# Fitting a helical minibinder to a cupin barrel

A surface built from beta strands poses an awkward chemical problem for a helical binder. Helices spend most of their backbone hydrogen bonds internally, so their side chains must cover the target's greasy patches while accommodating the charged and polar groups nearby. Here the target is a Cupin 2 conserved barrel domain-containing protein from the Patescibacteria group, and the binder has 79 residues. Every complex is a computed model, and every binding outcome is a prediction rather than a measurement.

Target sequence: MKLHKKFNHDLPGVHVWGERGEVDIRINFGTFRAGEVFHPDPKHYHNDRTTYFCVLDGMLIVEVEGKEIIVNQDAMLEVSSMEVYRTIGVGGQGCIFVVIGSHNKPSRIVVEN

Starting binder: SEKMSAESIKILERIASQLESILDKFSDDAEEFLEFMKENFGDDEEGHENINAFDDGEEFYEIMQRALNLQKSVLKQQQ

In silico complex, binder last:
């Protein structure tokens, strides 16, 4: 068990607890309004990251290992390490979603088409 | 959600715990929350979705709270 210490951050309005790296998950975010254009990601995978797509509003379309998966509101998709995936679209009403990775290190391996 | 492996459950529990800790730290200052999130998770060159384009701290805090609630709901279904 490691002792976590509070420390101050010099940036205005920013408060950080513990040593750097106390939060080691990855968080990303997408919000698309109705009719807003979605540009698909390139195909990629991770050696050691599990990725979660949490859909909060609308619909997200994800391709995993060549299969098109529809993730509706209030659903979460788990993509395991070594699975090749890409986000390919949102529903016609748009989408609000959060993408969370099990770690925050650079690990994306793009698959050439 | 269907059945998750024991390993996946542990990973999701760790993720939810860290997200909850962040949300608890900033529960009374949503603009500080947004600034923290941009500093720690923004400007990432790996993806196209980017937290840096968001400018409403209260709305963003609510979105992240909804994500945590979804994760907790999934975990509850696995017990």

1. What does M64L do in the binder's fourth helix? The mutant is predicted to bind more tightly than the start and becomes the current lead. Met64 lies against target Ile27 and Val98, whereas the shorter, branched leucine meets Ile27 and Phe29. The binder also shifts, bringing its Leu19 onto target Ile25, Ile27 and Ile100, so the benefit may come from better seating across this hydrophobic patch.

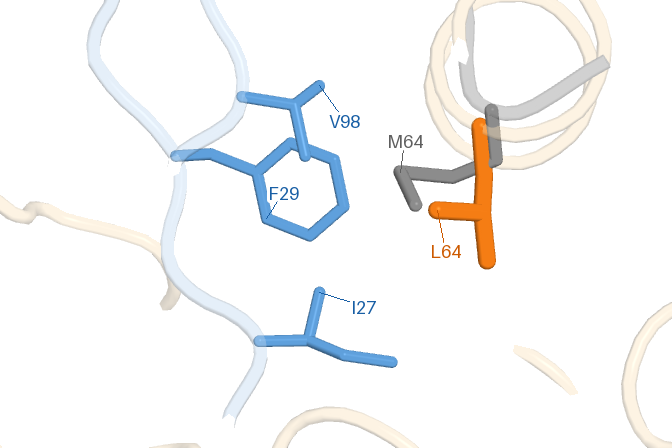
M64L beside target Ile27, Phe29 and Val98, with the old side chain gray, the new one orange and target residues blue. Only one of the repeated predictions is pictured each time, with dashes for its possible hydrogen bonds; the text counts only contacts that most of the models share.

2. Does shortening an acid in helix 2, with E32D, matter? Predicted binding is about the same, and the mutation is not kept. Neither side chain holds a lasting contact with the target, and the negative charge is preserved.

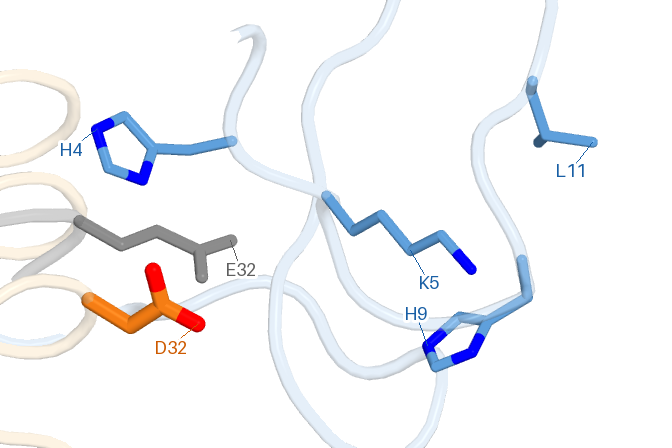
E32D with target His4, Lys5, His9 and Leu11.

3. How does E49F/Q71L, in helices 3 and 4, fare? It is level with the current lead by the score and is set aside. Binder Glu49 has a salt bridge to target Arg26 and a hydrogen bond to Asn28; phenylalanine trades these for packing against target Asn28, Phe29, Phe97 and Val99. Binder Leu71 settles on target Met76, which Gln71 only grazes, but the neighboring Leu70 loses target Ala75 and Met76. Gains and losses may cancel.

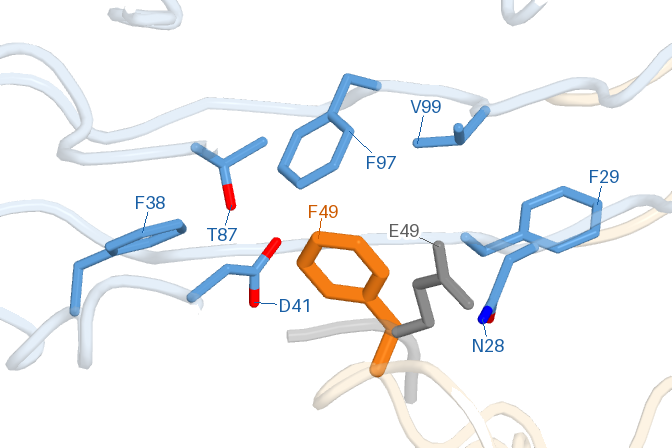
E49F with target Asn28, Phe29, Phe97 and Val99.

4. What about F26L/L64Q, in helices 1 and 4? Predicted binding is far weaker, and both mutations are dropped. The mutant cannot be placed reliably on the target, so its contacts are unknown. In the current lead, Phe26 has no stable target partner, while Leu64 rests on target Ile27 and Phe29. A polar amide on that greasy patch is a plausible cause, although losing Phe26 could also disturb the binder's own fold.

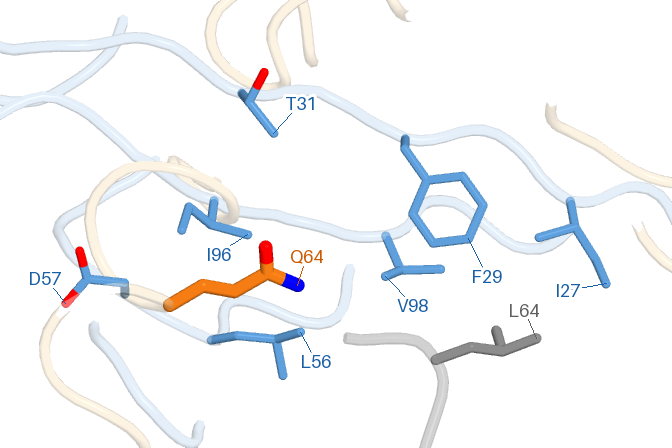
L64Q laid onto the earlier design's pose, with target Ile27, Phe29 and Val98.

5. What follows from L19F/V74K, also in helices 1 and 4? This mutant is far inferior by the score and is discarded, with no trustworthy model of its complex. Beforehand, binder Leu19 fits among target Ile25, Ile27 and Ile100, and binder Val74 touches target Met76. The ring may crowd the first site, or the charge may suit the second poorly; the pair does not separate these effects.

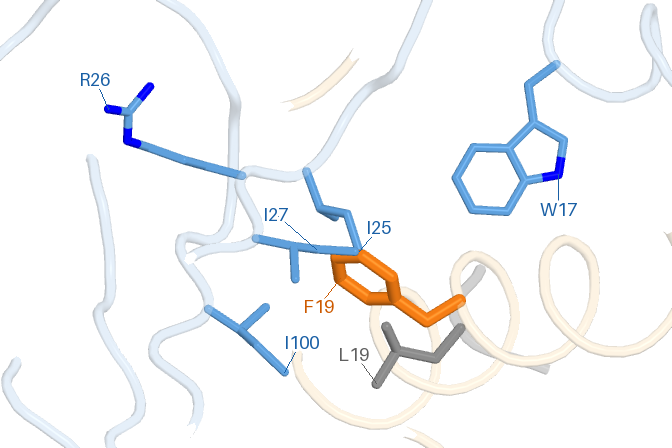
L19F laid onto the earlier design's pose, with target Ile25, Ile27 and Ile100.

6. How does the binder respond to K25Q in helix 1 with L70Y in helix 4? K25Q/L70Y is expected to hurt and is not kept. Binder position 25 has no persistent contact either way. Binder Leu70 covers target Cys54, Asp74, Ala75 and Met76; tyrosine adds a hydrogen bond to the Asp74 backbone but leaves Cys54. The binder moves, and its Met37 and Ile63 come off target Phe29, suggesting that the larger ring may cost more packing than its hydrogen bond repays.

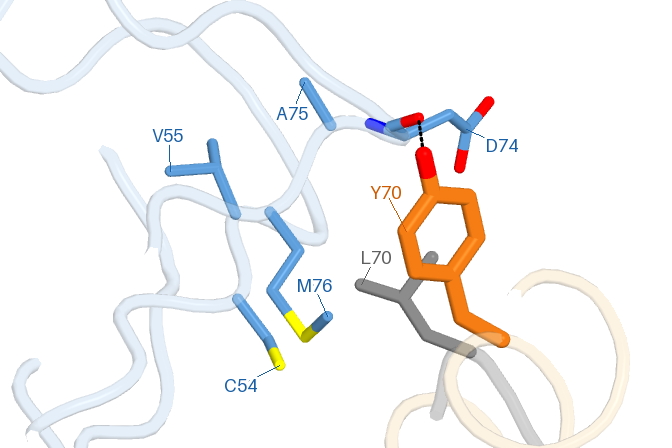
L70Y with target Cys54, Asp74, Ala75 and Met76.

7. What is the effect of S27K/N50S, in a loop and helix 3? It is predicted to be harmless but no help, so the current lead stands. Binder Ser27 and Asn50 only brush target Lys5 and Phe29, respectively, and their replacements find no steady partners. The binder repositions, but those faint contacts appear dispensable.

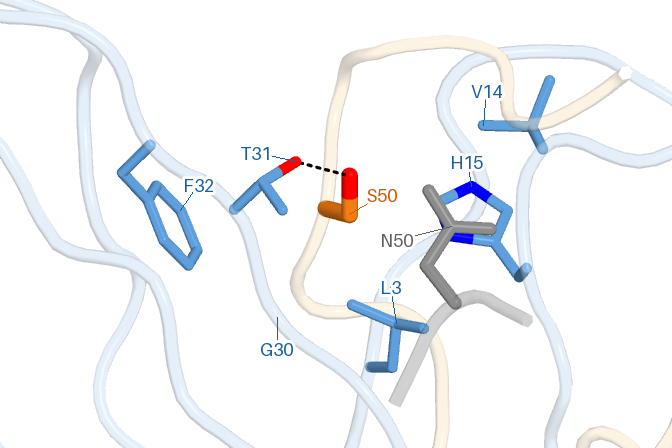
N50S with target Val14, Thr31 and Phe32, the old binder laid onto the new pose.

8. What happens with an aromatic ring in that loop, through S27Y? Predicted binding hardly changes, and serine stays. The tyrosine never settles on the target. Elsewhere, binder Ile15 gains target Ser102, while binder Leu19 loses target Ile25 and Ile100 and binder Met37 loses target Phe29. The contacts do not explain why these losses are tolerated.

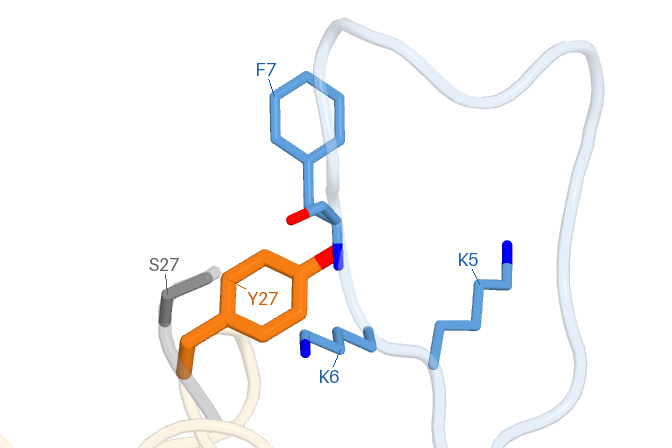
S27Y with target Lys5, Lys6 and Phe7.

9. How does F41L/R66I, in helices 2 and 4, compare? It is predicted to bind much more weakly and is dropped. Binder Phe41 spans target Val23, Arg26 and Ile27, but leucine reaches only Ile27. Binder Ile66 still touches target Leu56, yet cannot replace the hydrogen bond from the arginine side chain to that residue's backbone. Either loss, or the accompanying shift of the binder, could be responsible.

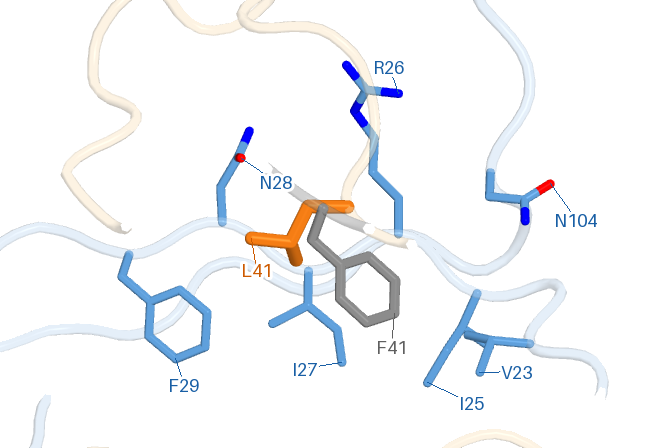
F41L with target Val23, Arg26 and Ile27.

10. Does H48Y, in the loop before helix 3, make a difference? It roughly ties by the score and is not adopted. Binder His48 touches target Phe38 and Asp41 and hydrogen-bonds to Thr87. Tyrosine instead lies against target Asn28, Thr87, Phe97 and Val99, while binder Glu46 gains a salt bridge to target Arg26. The two arrangements seem to be of similar worth.

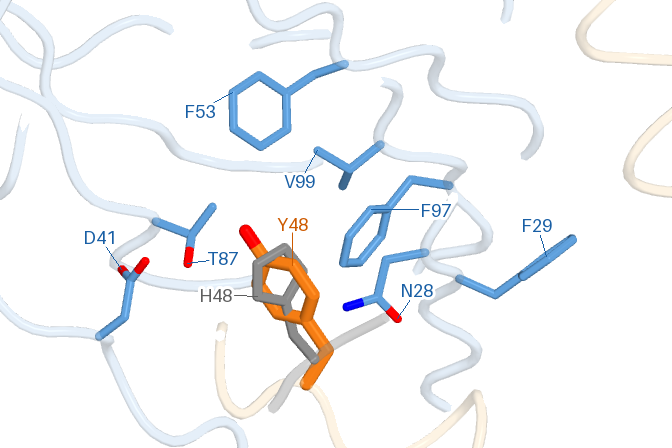
H48Y with target Asn28, Asp41, Thr87, Phe97 and Val99.

11. What does L12R bring to helix 1? It is predicted to be harmful, so leucine remains. Both side chains contact target Tyr52 and Met76, but arginine brings a charge to this largely nonpolar surface, where shedding water is probably costly. Binder Leu19 and Leu70 also lose target Ile100 and Ala75, respectively, though binder Gln71 gains target Met76.

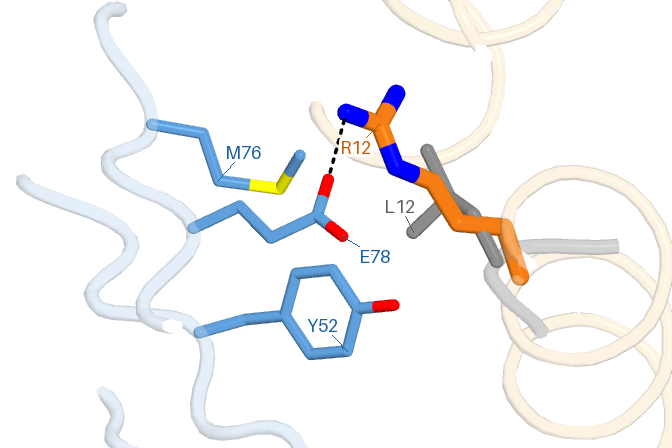
L12R with target Tyr52, Met76 and Glu78.

12. What comes of removing a loop charge with D28S? The change is expected to be neutral and is not carried forward. Binder Asp28 merely skims target Asn8, and serine makes no lasting contact, so there seems little to lose. Binder Ile15 picks up target Ser102 without evident benefit.

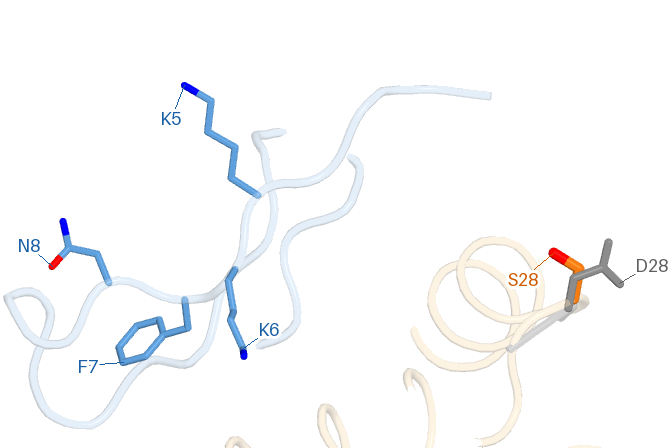
D28S with target Lys5, Lys6, Phe7 and Asn8.

13. How does E49F behave on its own? Predicted binding is about equal to that of the current lead, which stays. The ring on helix 3 rests against target Asn28 and Phe29, giving up the glutamate's bonds to target Arg26 and Asn28. This looks like an even trade, and suggests that Q71L adds little in the third mutant.

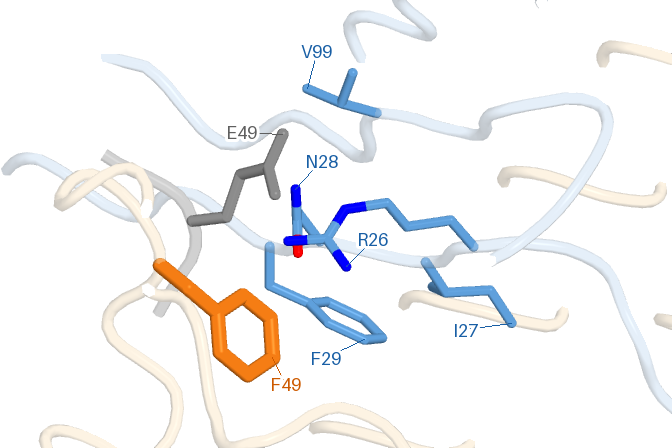
E49F with target Arg26, Asn28 and Phe29.

14. What does M37Q do in helix 2? It is inferior by the score and is left behind. Binder Met37 sits on target Ile27 and Phe29, whereas glutamine ends up against target Val14 and Val16. As the binder shifts, its Phe41 loses target Val23, Arg26 and Ile27. New contacts elsewhere apparently fail to compensate, and the nonpolar methionine may be what keeps this helix seated.

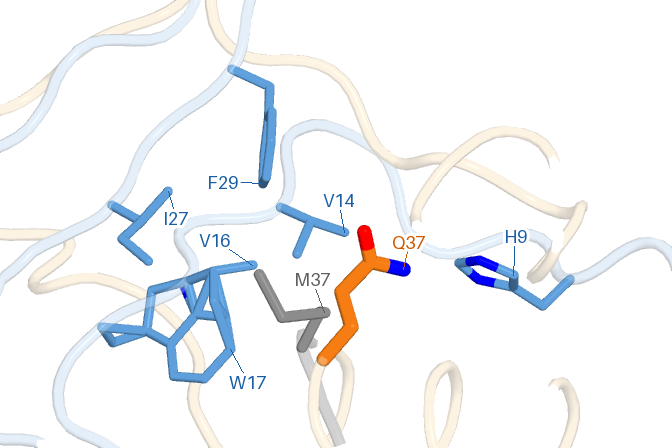
M37Q with target Val14, Val16, Ile27 and Phe29.

15. What about E2Q/S8E, in the N-terminal loop and helix 1? Predicted binding is stronger, and this mutant becomes the current lead. Unlike Glu2, binder Gln2 engages the target, lying against its Lys2 and hydrogen-bonding to its Leu3 backbone. Binder Glu8 trades the serine's hydrogen bond to target Glu78 for a salt bridge to target Lys2, despite sitting near the like charge of Glu78. The pose changes: binder Leu64 leaves target Phe29, while binder Ser1 and Lys3 hydrogen-bond to target Lys5 and Lys2. Securing the N-terminus plausibly explains the gain, though neither mutation can be credited alone.

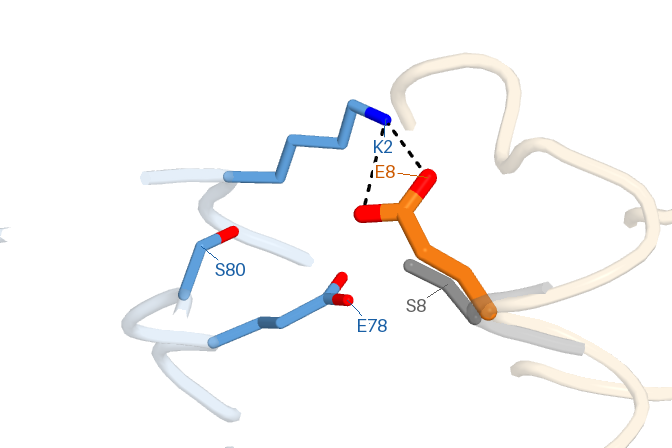
S8E with target Lys2, Glu78 and Ser80, the old binder laid onto the new pose.

16. How does a smaller side chain in helix 1, L19V, perform? It is predicted to be harmless, with no advantage, and is not kept. Valine scarcely reaches target Ile25, Ile27 and Ile100, all of which leucine contacts. Binder Leu64 regains target Ile27 and Phe29, which may offset the loss.

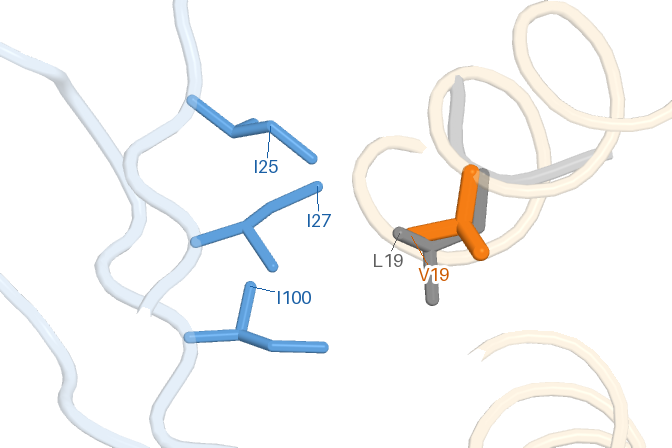
L19V with target Ile25, Ile27 and Ile100.

The best design overall carries E2Q/S8E/M64L. It is predicted to bind more tightly than the start, and its interface is modeled with confidence.

Final binder: SQKMSAEEIKILERIASQLESILDKFSDDAEEFLEFMKENFGDDEEGHENINAFDDGEEFYEILQRALNLQKSVLKQQQ

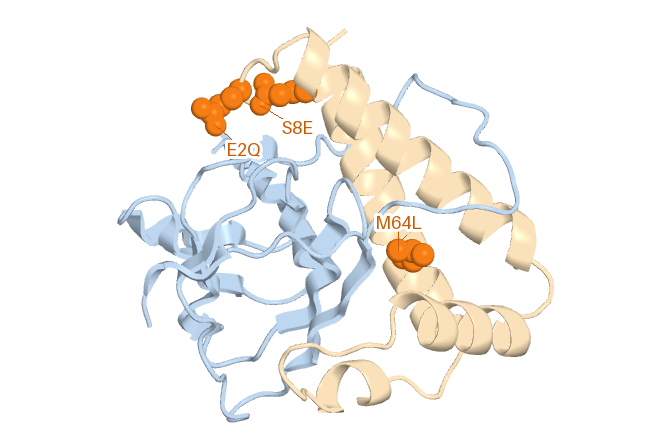
The final complex, with the target pale blue, the binder pale orange and the side chains changed by E2Q/S8E/M64L as orange spheres.

For this target, the predictions favor nonpolar cover over the strands. Binder Leu12 and Ile15 meet target Tyr52; binder Leu19, Met37 and Phe41 gather around target Ile27; and binder Leu70 and Val74 cover target Met76. Leucine is preferred to methionine at binder position 64, perhaps through seating, since it has no steady target contact in the final model. Position 19 accepts valine as well as leucine.

Around that center, the predictions favor polar side chains with specific partners. Binder Gln2 and Glu8 together engage the target's N-terminal strand, binder Arg14 and Gln18 bond to target Asp24, and binder Arg66 reaches the backbone of target Leu56. The substitutions tried at binder positions 27, 28, 32, 48, 49, 50 and 71 make little predicted difference.

The clearest things to avoid in the binder are arginine at position 12 and glutamine at 37, each unfavorable alone. F26L/L64Q, L19F/V74K and F41L/R66I are strongly disfavored and K25Q/L70Y plainly so, although only as pairs. Each of these mutants alters the size or polarity of a side chain facing the target's hydrophobic surface, where the models favor a close, nonpolar fit.